A tryptophan on a helix of the FAS1 domain-containing protein from Penaeus marks the site for this 71-residue minibinder, whose starting design gathers nonpolar side chains around its ring. All structures and binding effects described here are computed, so however reasonable they look, none is a measurement.

Target sequence: MTTEAAVTSFVPERPAGVTLDGCSLFHIWNHAVRRQRTTAQANESPVRTLLSPDAFLMTNLVPQDAPHPLYSSQFTELCKQFLLDHMLDVSVDPNDPRVTSPGGLPASTLAANDVVFRKDSQGKITVNDNPVKEVETLSDGTVIYTIDNILFDYRQQIQEAFEKLMEEEASNYPLEGPPF

Starting binder: SFIDEVLENMNKLLDEFVKFLKENGLNPYDPEAYKKFKEYLKEKDPDLKEFLDEWFDDFEILVEYFYKRNQ

A model of the two together, with the target as the first chain:
Amino acid sequence: MTTEAAVTSFVPERPAGVTLDGCSLFHIWNHAVRRQRTTAQANESPVRTLLSPDAFLMTNLVPQDAPHPLYSSQFTELCKQFLLDHMLDVSVDPNDPRVTSPGGLPASTLAANDVVFRKDSQGKITVNDNPVKEVETLSDGTVIYTIDNILFDYRQQIQEAFEKLMEEEASNYPLEGPPF
Amino acid sequence: SFIDEVLENMNKLLDEFVKFLKENGLNPYDPEAYKKFKEYLKEKDPDLKEFLDEWFDDFEILVEYFYKRNQ
């Protein structure tokens, strides 16, 4: 991050010593879910289980100083499907006896895809065989699972979207750079 | 749907934030810009102000989203 954007760009330089990492798309959703449950919640959010990929994993899907497709308005539909596939409209209790059974506990995401919660022989919980790093149950029964992977094939879809963003950036700014 | 409304409001909010910063010559990393933006929205678009308070109530969350979107 030693090269500033061109003079014609409106991306102000980040102040020295200010760290802005650690926020991910799911950090914003984690925050909002917690607030909706604590602020007189007639809002009736359908999300009763959040399958939140680790923030470090989300941050490192693309280079740190590059545009992130899930934050781009160009890829709102991809972002929507990604989010819905990490959300359930049922609360999955990590202590539900079915999670410890050999077949696990199946559930459907808000995008109508299937996940299975299992607890292995060492008592560790997985979602579609991805390790769960943390589980937090909120006071209203909403559960947040921090998982050690991105579900389904979204990692590849996001990387393909990133490549498309970079192709469009190059084509919009010929070798001479943007006109001003 | 719920998710569509949230995503639409996020895009609208971030576009308004950029427009506000440019029109007022403000730096997105300055906490005073966030406070002025909240005051501006209270008058211009109270519903969007309510959305900001629910989803981007922490200055650093809004700035991080702005940073990631405008790289």
């Amino acid at each position: 991050m030693t090269t500033e954007a061109a003079v014609t760009s409106f991306v102000p330089e980040r102040p020295a010593g200010v760290t802005l990492d650690g926020c991910s798309l799911f950090h914003i959703w984690n925050h909002a879910v917690r607030r909706q449950r604590t602020t007189a919640q007639a809002n009736e959010s359908p999300v009763r289980t959040l399958l939140s990929p680790d923030a470090f994993l989300m941050t490192n899907l693309v280079p740190q100083d590059a545009p992130h497709p899930l934050y781009s308005s160009q890829f709102t539909e991809l972002c929507k499907q990604f989010l819905l596939d990490h959300m359930l409209d049922v609360s999955v209790d990590p202590n539900d006896p079915r999670v410890t059974s050999p077949g696990g506990l199946p559930a459907s995401t808000l995008a109508a895809n299937d996940v299975v919660f299992r607890k292995d022989s060492q008592g560790k919980i997985t979602v579609n065989d991805n390790p769960v790093k943390e589980v937090e149950t909120l006071s209203d029964g909403t559960v947040i699972y921090t998982i050690d992977n991105i579900l389904f094939d979204y990692r590849q879809q996001i990387q393909e979207a990133f490549e498309k963003l970079m192709e469009e950036e190059a084509s919009n700014y010929p070798l001479e750079g943007p006109p001003f | 749907s719920f998710i569509d409304e949230v995503l639409e409001n996020m895009n609208k909010l971030l576009d308004e934030f950029v427009k506000f910063l440019k029109e007022n010559g403000l730096n997105p990393y300055d906490p005073e810009a966030y406070k002025k933006f909240k005051e501006y929205l209270k008058e211009k678009d109270p519903d969007l102000k309510e959305f900001l308070d629910e989803w981007f109530d922490d200055f650093e969350i809004l700035v991080e989203y702005f940073y990631k979107r405008n790289q």

That tryptophan is target Trp29, and it meets binder Phe2, Ile3 and Val6 from helix 1 and Trp55 from helix 3. Binder helix 4 lies against target Ile28 and Tyr71, while the far end of helix 1 and the following loop hold the target loop from Phe10 to Pro15. Binder Asp4 and Asp57 form salt bridges with target Lys80 and Arg35, respectively. Mutations are always in the binder, and each variant is compared with the baseline, the best design up to that point.

The first variant combines Pro28Leu, at a loop residue resting on target Pro12, with Arg69Ser, at a helix 4 residue that contacts target Tyr71 and hydrogen-bonds to its backbone. Predicted affinity falls sharply, and the variant cannot be placed reliably on the target. Losing proline's rigidity or arginine's reach could be responsible.

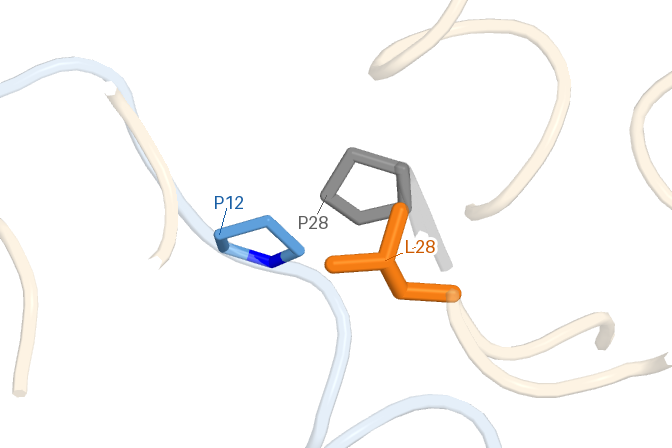
Pro28Leu beside target Pro12, with the old side chain in gray, the new one in orange and the target in blue. Throughout, dashed lines are the polar contacts of just the one model drawn; a bond that most other predictions lack is treated as absent in the text.

Asn27His changes a loop residue that grazes target Pro12, and Glu54Tyr a helix 3 residue in marginal contact with target Ala32 and Arg35. The pair ranks far worse. No dependable binding mode emerges, and such slight original contacts do not explain why.

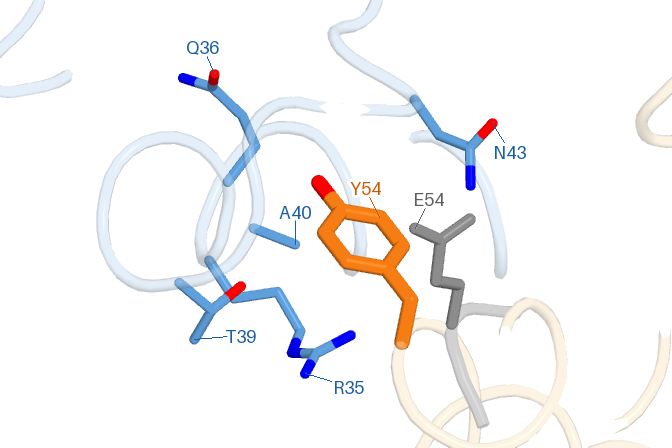
Glu54Tyr with target Arg35, Gln36, Thr39, Ala40 and Asn43.

Glu54Arg reverses the charge at the same helix 3 position, alongside Val63Asp in helix 4, where valine only brushes target Leu20. This variant ranks worse. Arg54 reaches target Gln41 and forms a salt bridge with Glu44, but contacts elsewhere with target Phe10, His31 and Pro67 disappear. The new ion pair may not repay those losses, or the cost of placing Asp63 near the target's nonpolar Val18.

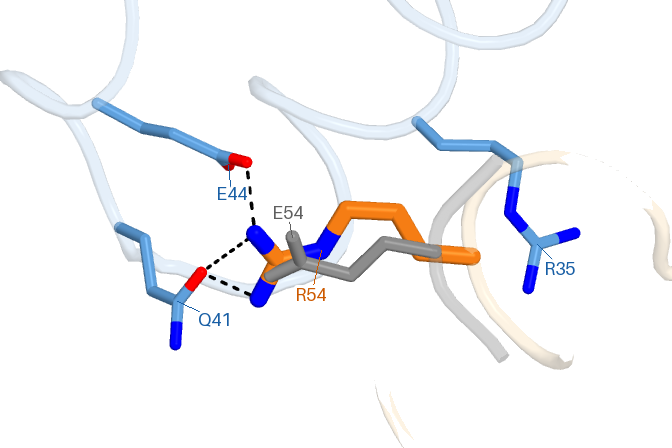
Glu54Arg with target Arg35, Gln41 and Glu44.

Glu64Gly and Tyr65Val shrink neighbors in helix 4. The glutamate lies against target Leu20, and the tyrosine against target Leu25, Ile28 and Tyr71. Predicted affinity rises, and both mutations enter the baseline. Val65 keeps target Ile28 and Tyr71, while Gly64 only skims Leu20 and Cys23. Binder Phe66 and Tyr67 gain contacts with target Val11 and Asp65, respectively, and the backbone of binder Glu54 hydrogen-bonds to target Arg35. Less bulk may let the helix settle more favorably, though neither mutation can be credited alone.

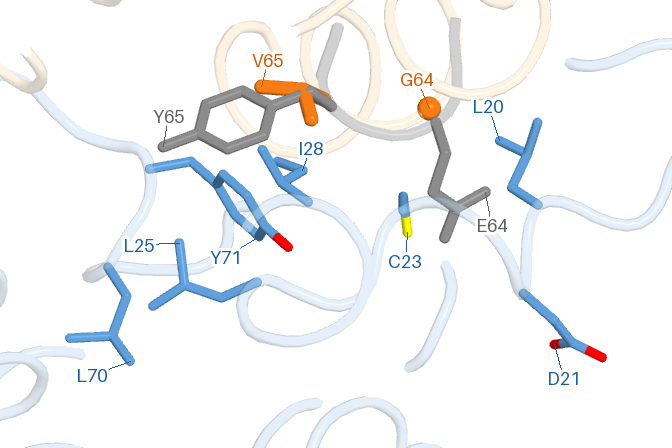
Tyr65Val and Glu64Gly with target Leu20, Cys23, Leu25, Ile28 and Tyr71.

Tyr29Asn and Trp55Phe replace two aromatic residues. Binder Tyr29 lies along target Pro12, Arg14 and Pro15 and hydrogen-bonds to the Pro12 backbone, while Trp55 meets target Trp29 and Ala32. The change is predicted to destabilize the complex greatly, and it leaves the binder's position uncertain. The smaller side chains probably cover too little of these separate patches.

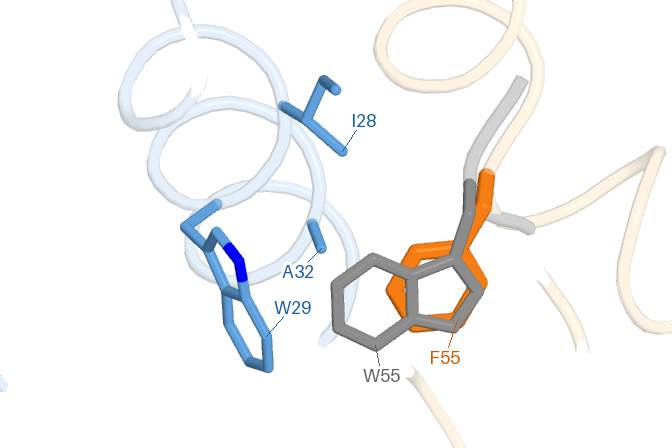
Trp55Phe, overlaid on the earlier design's pose, with target Ile28, Trp29 and Ala32.

Ile3Trp and Leu7Met alter helix 1, where Ile3 nestles among target Trp29, Lys80, Leu83, Leu84 and Met87, and Leu7 touches target Thr76 and Lys80. The variant ranks far worse and yields no trustworthy arrangement. A likely difficulty is fitting an indole ring into the space that isoleucine occupies.

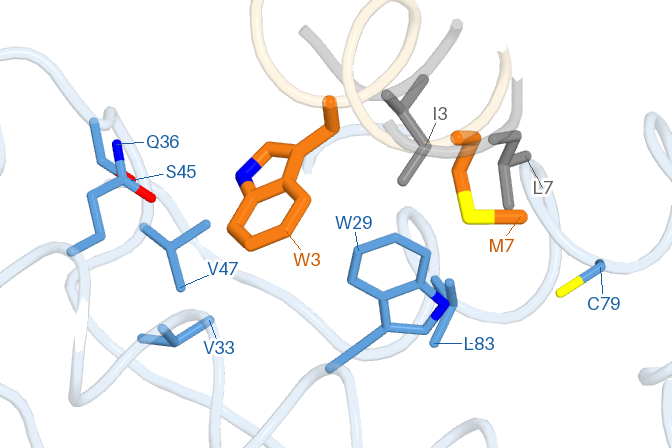
Ile3Trp and Leu7Met with target Trp29, Val33, Val47, Cys79 and Leu83.

Val18Tyr enlarges a helix 1 contact with target Phe10, and Tyr29Glu replaces the ring lying along target Pro12, Arg14 and Pro15. Predicted affinity falls steeply, with no clear docking position. Tyrosine may crowd target Phe10, and glutamate is probably a poor substitute for a flat ring against prolines.

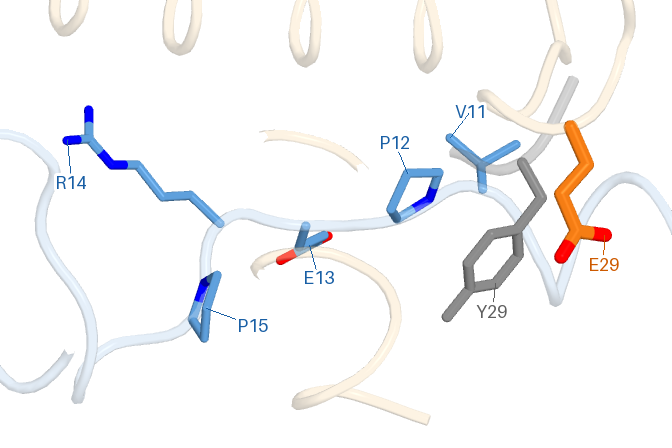
Tyr29Glu with the target loop from Val11 to Pro15.

Val18Met offers target Phe10 a longer, flexible partner, while Glu60Trp changes a helix 4 residue that scarcely reaches target Thr19. Together they rank far worse, and the modelled placement is unreliable. Both replacements of binder Val18 add bulk, so a compact residue may suit the position, although each comes with another mutation.

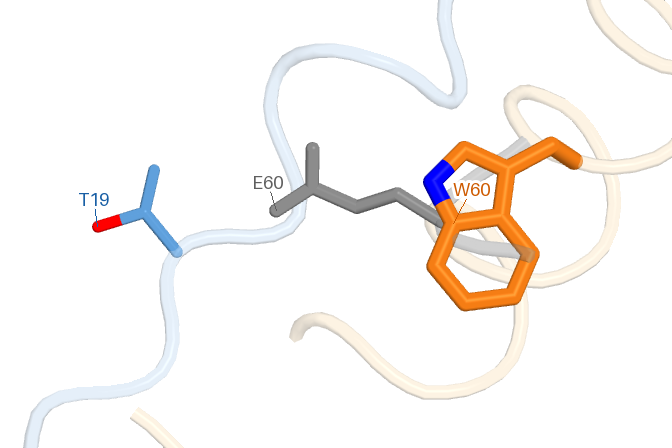
Glu60Trp, overlaid on the earlier design's pose, with target Thr19.

Asn11His changes a helix 1 residue that touches target Ser73 and hydrogen-bonds to Thr76. It comes with Gln71Val at the binder's C-terminus, which rests on target Asp65, Ala66 and Pro67. The pair is predicted to stabilize the complex and joins the baseline. His11 lies against target Ser72 and Ser73, and Val71 adds target Val11 to the glutamine's partners. The added packing plausibly outweighs the lost hydrogen bonds to target Thr76 and from binder Arg69 to the backbone of target Tyr71.

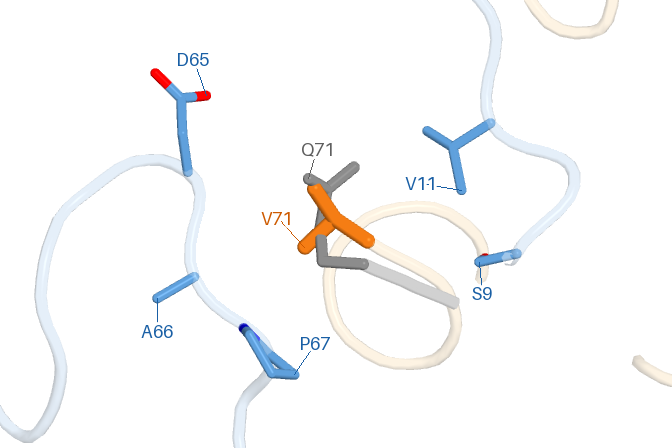
Gln71Val with target Ser9, Val11, Asp65, Ala66 and Pro67.

Phe2Ala removes a ring surrounded by target Trp29, Pro46, Val47, Leu84 and Leu110, and Phe66Glu removes one that joins helix 4 to target Phe10. The result is a large fall in predicted affinity. The binder shifts, Ala2 has no lasting contact, and Glu66 only grazes target His68 and Tyr71. Other contacts with target Phe10 and Pro12 go too. New contacts along helix 1 apparently cannot make up for stripping both hydrophobic patches.

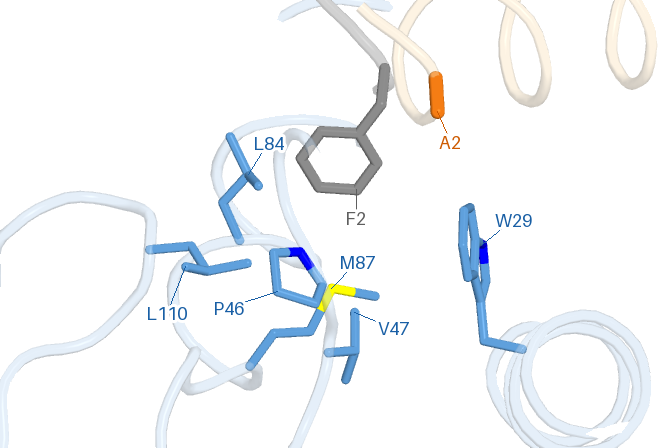
Phe2Ala with target Trp29, Pro46, Val47, Leu84, Met87 and Leu110.

Phe2Tyr adds a hydroxyl to the ring in that pocket, and Leu26Val shortens a loop residue at the fringe of target Phe10. This variant ranks far worse. In the shifted complex, Tyr2 merely brushes target Gln36, Val26 has no steady partner, and binder Ile61 loses target Ile28. The nonpolar pocket may lack room or a hydrogen-bond partner for the hydroxyl.

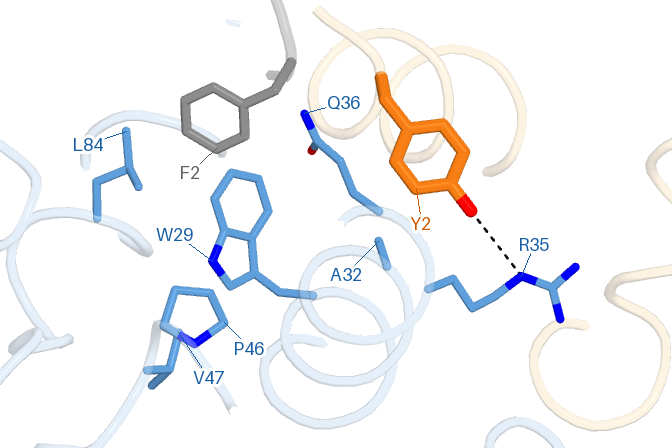
Phe2Tyr with target Trp29, Gln36, Pro46, Val47 and Leu84.

Lys68Ile and Arg69Lys sit near the end of helix 4. In the baseline, Lys68 forms a salt bridge with target Asp21, hydrogen-bonds to the target backbone at Pro63, Ala66 and His68, and lies against His68 and Tyr71. Arg69 also touches target Tyr71. The mutations are predicted to destabilize the complex severely. Ile68 contacts target Leu20, Cys23, His68 and Tyr71, and Lys69 bonds to the Tyr71 backbone, but the polar network at binder position 68 is gone. That is a likely cost, as is binder Tyr29 losing its hydrogen bond to target Pro12.

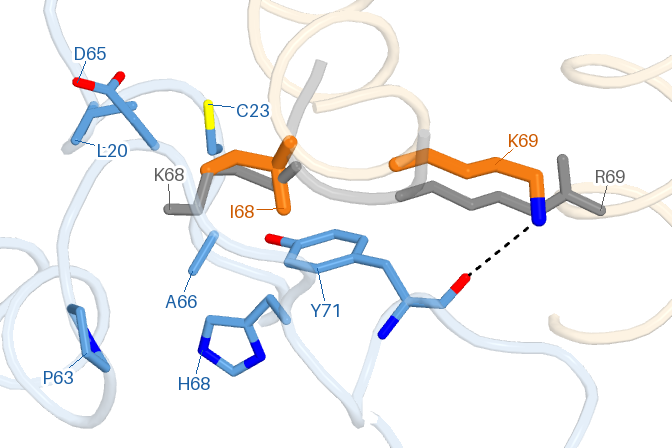
Lys68Ile and Arg69Lys with target Leu20, Cys23, Pro63, Ala66, His68 and Tyr71.

Leu7Ile moves the branch point of a side chain touching target Thr76, Cys79 and Lys80. Tyr29Phe removes the hydroxyl from a residue that bonds to the target Pro12 backbone and contacts Pro12 through Pro15 and Leu20. Predicted affinity falls a long way. The binder shifts, with Ile7 now on target Cys79, Lys80 and Leu83, Phe29 lacking any stable contact, and Phe2 losing much of its pocket. The hydroxyl may secure the ring against the target loop, or isoleucine may displace helix 1.

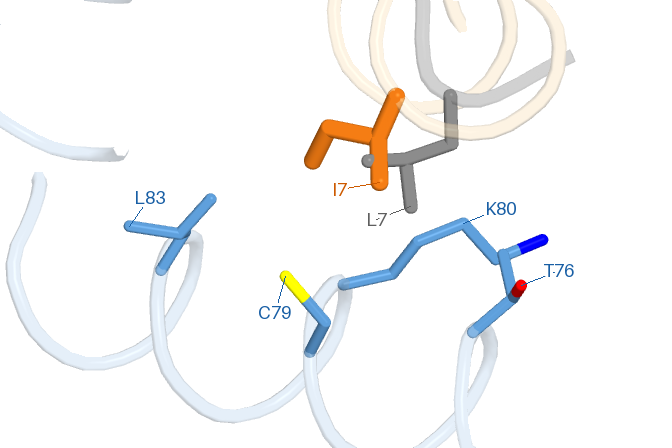
Leu7Ile with target Thr76, Cys79, Lys80 and Leu83.

Phe2Lys puts a charge in place of the ring beside target Trp29, while Leu21Met changes a helix 1 contact with target Phe10. The combination ranks far worse. The binder adopts a different orientation, with Lys2 against target Gln36 and Met21 making no consistent contact. The cost of burying a charge would plausibly keep lysine out of the pocket.

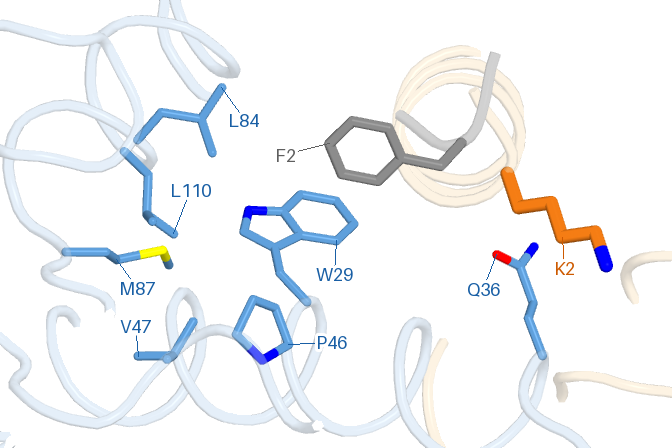
Phe2Lys with target Trp29, Gln36, Pro46, Val47 and Leu84.

His11Tyr enlarges the helix 1 ring against target Ser72 and Ser73, and Asp57Trp replaces the loop residue that forms a salt bridge with target Arg35. The pair is predicted to destabilize the complex strongly, and no convincing placement is found. Tryptophan cannot supply the negative charge that pairs with the arginine, and either larger ring may crowd the interface.

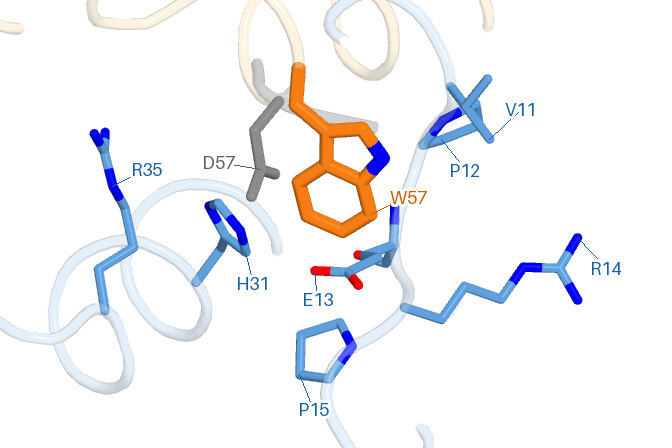
Asp57Trp with target His31, Arg35 and the loop from Val11 to Pro15.

Phe2Met and Leu21Ile keep both side chains nonpolar, at the helix 1 contacts with the target's Trp29 pocket and Phe10, respectively. Predicted affinity falls heavily. The binder docks differently, with Met2 on target Gln36 and Ile21 without a steady partner. Hydrophobicity alone seems insufficient, suggesting that shape matters at one or both positions.

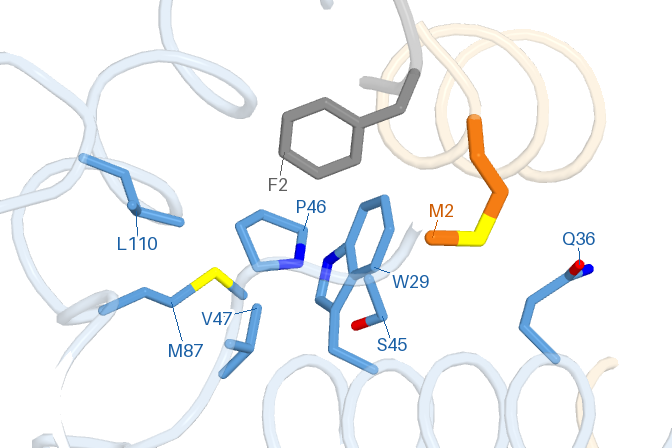
Phe2Met with target Trp29, Gln36, Pro46, Val47, Met87 and Leu110.

The best design overall carries Asn11His, Glu64Gly, Tyr65Val and Gln71Val. It ranks far better than the starting binder, and its interface is predicted with confidence.

Final binder: SFIDEVLENMHKLLDEFVKFLKENGLNPYDPEAYKKFKEYLKEKDPDLKEFLDEWFDDFEILVGVFYKRNV

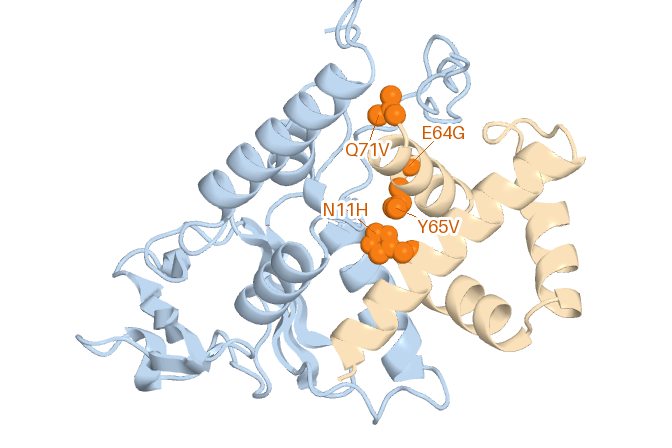
The whole final complex, with the target in pale blue, the binder in pale orange and the side chains that differ from the start as orange spheres.

The predictions favor a binder that holds both the target's Trp29 pocket and its loop from Phe10 to Pro15, although paired mutations make each preference an inference. Around target Trp29 they favor closely fitted nonpolar side chains: binder Phe2, Ile3, Val6 and Trp55, with Leu7 on the neighboring target helix. At target Phe10 they favor a compact binder Val18 together with Leu21 and Phe66. At target Pro12 they favor binder Pro28 and Tyr29, the latter supplying both a ring and a hydrogen bond to the backbone. The favored charges are binder Asp4, Asp57 and Lys68, opposite target Lys80, Arg35 and Asp21, respectively.

The predicted gains come with smaller residues at binder positions 64 and 65, and with histidine at 11 alongside valine at 71. The predictions argue against added bulk at binder positions 3 and 18, against trading the charges at 57 and 68 for nonpolar side chains, and against even conservative replacements of binder Phe2 and Tyr29.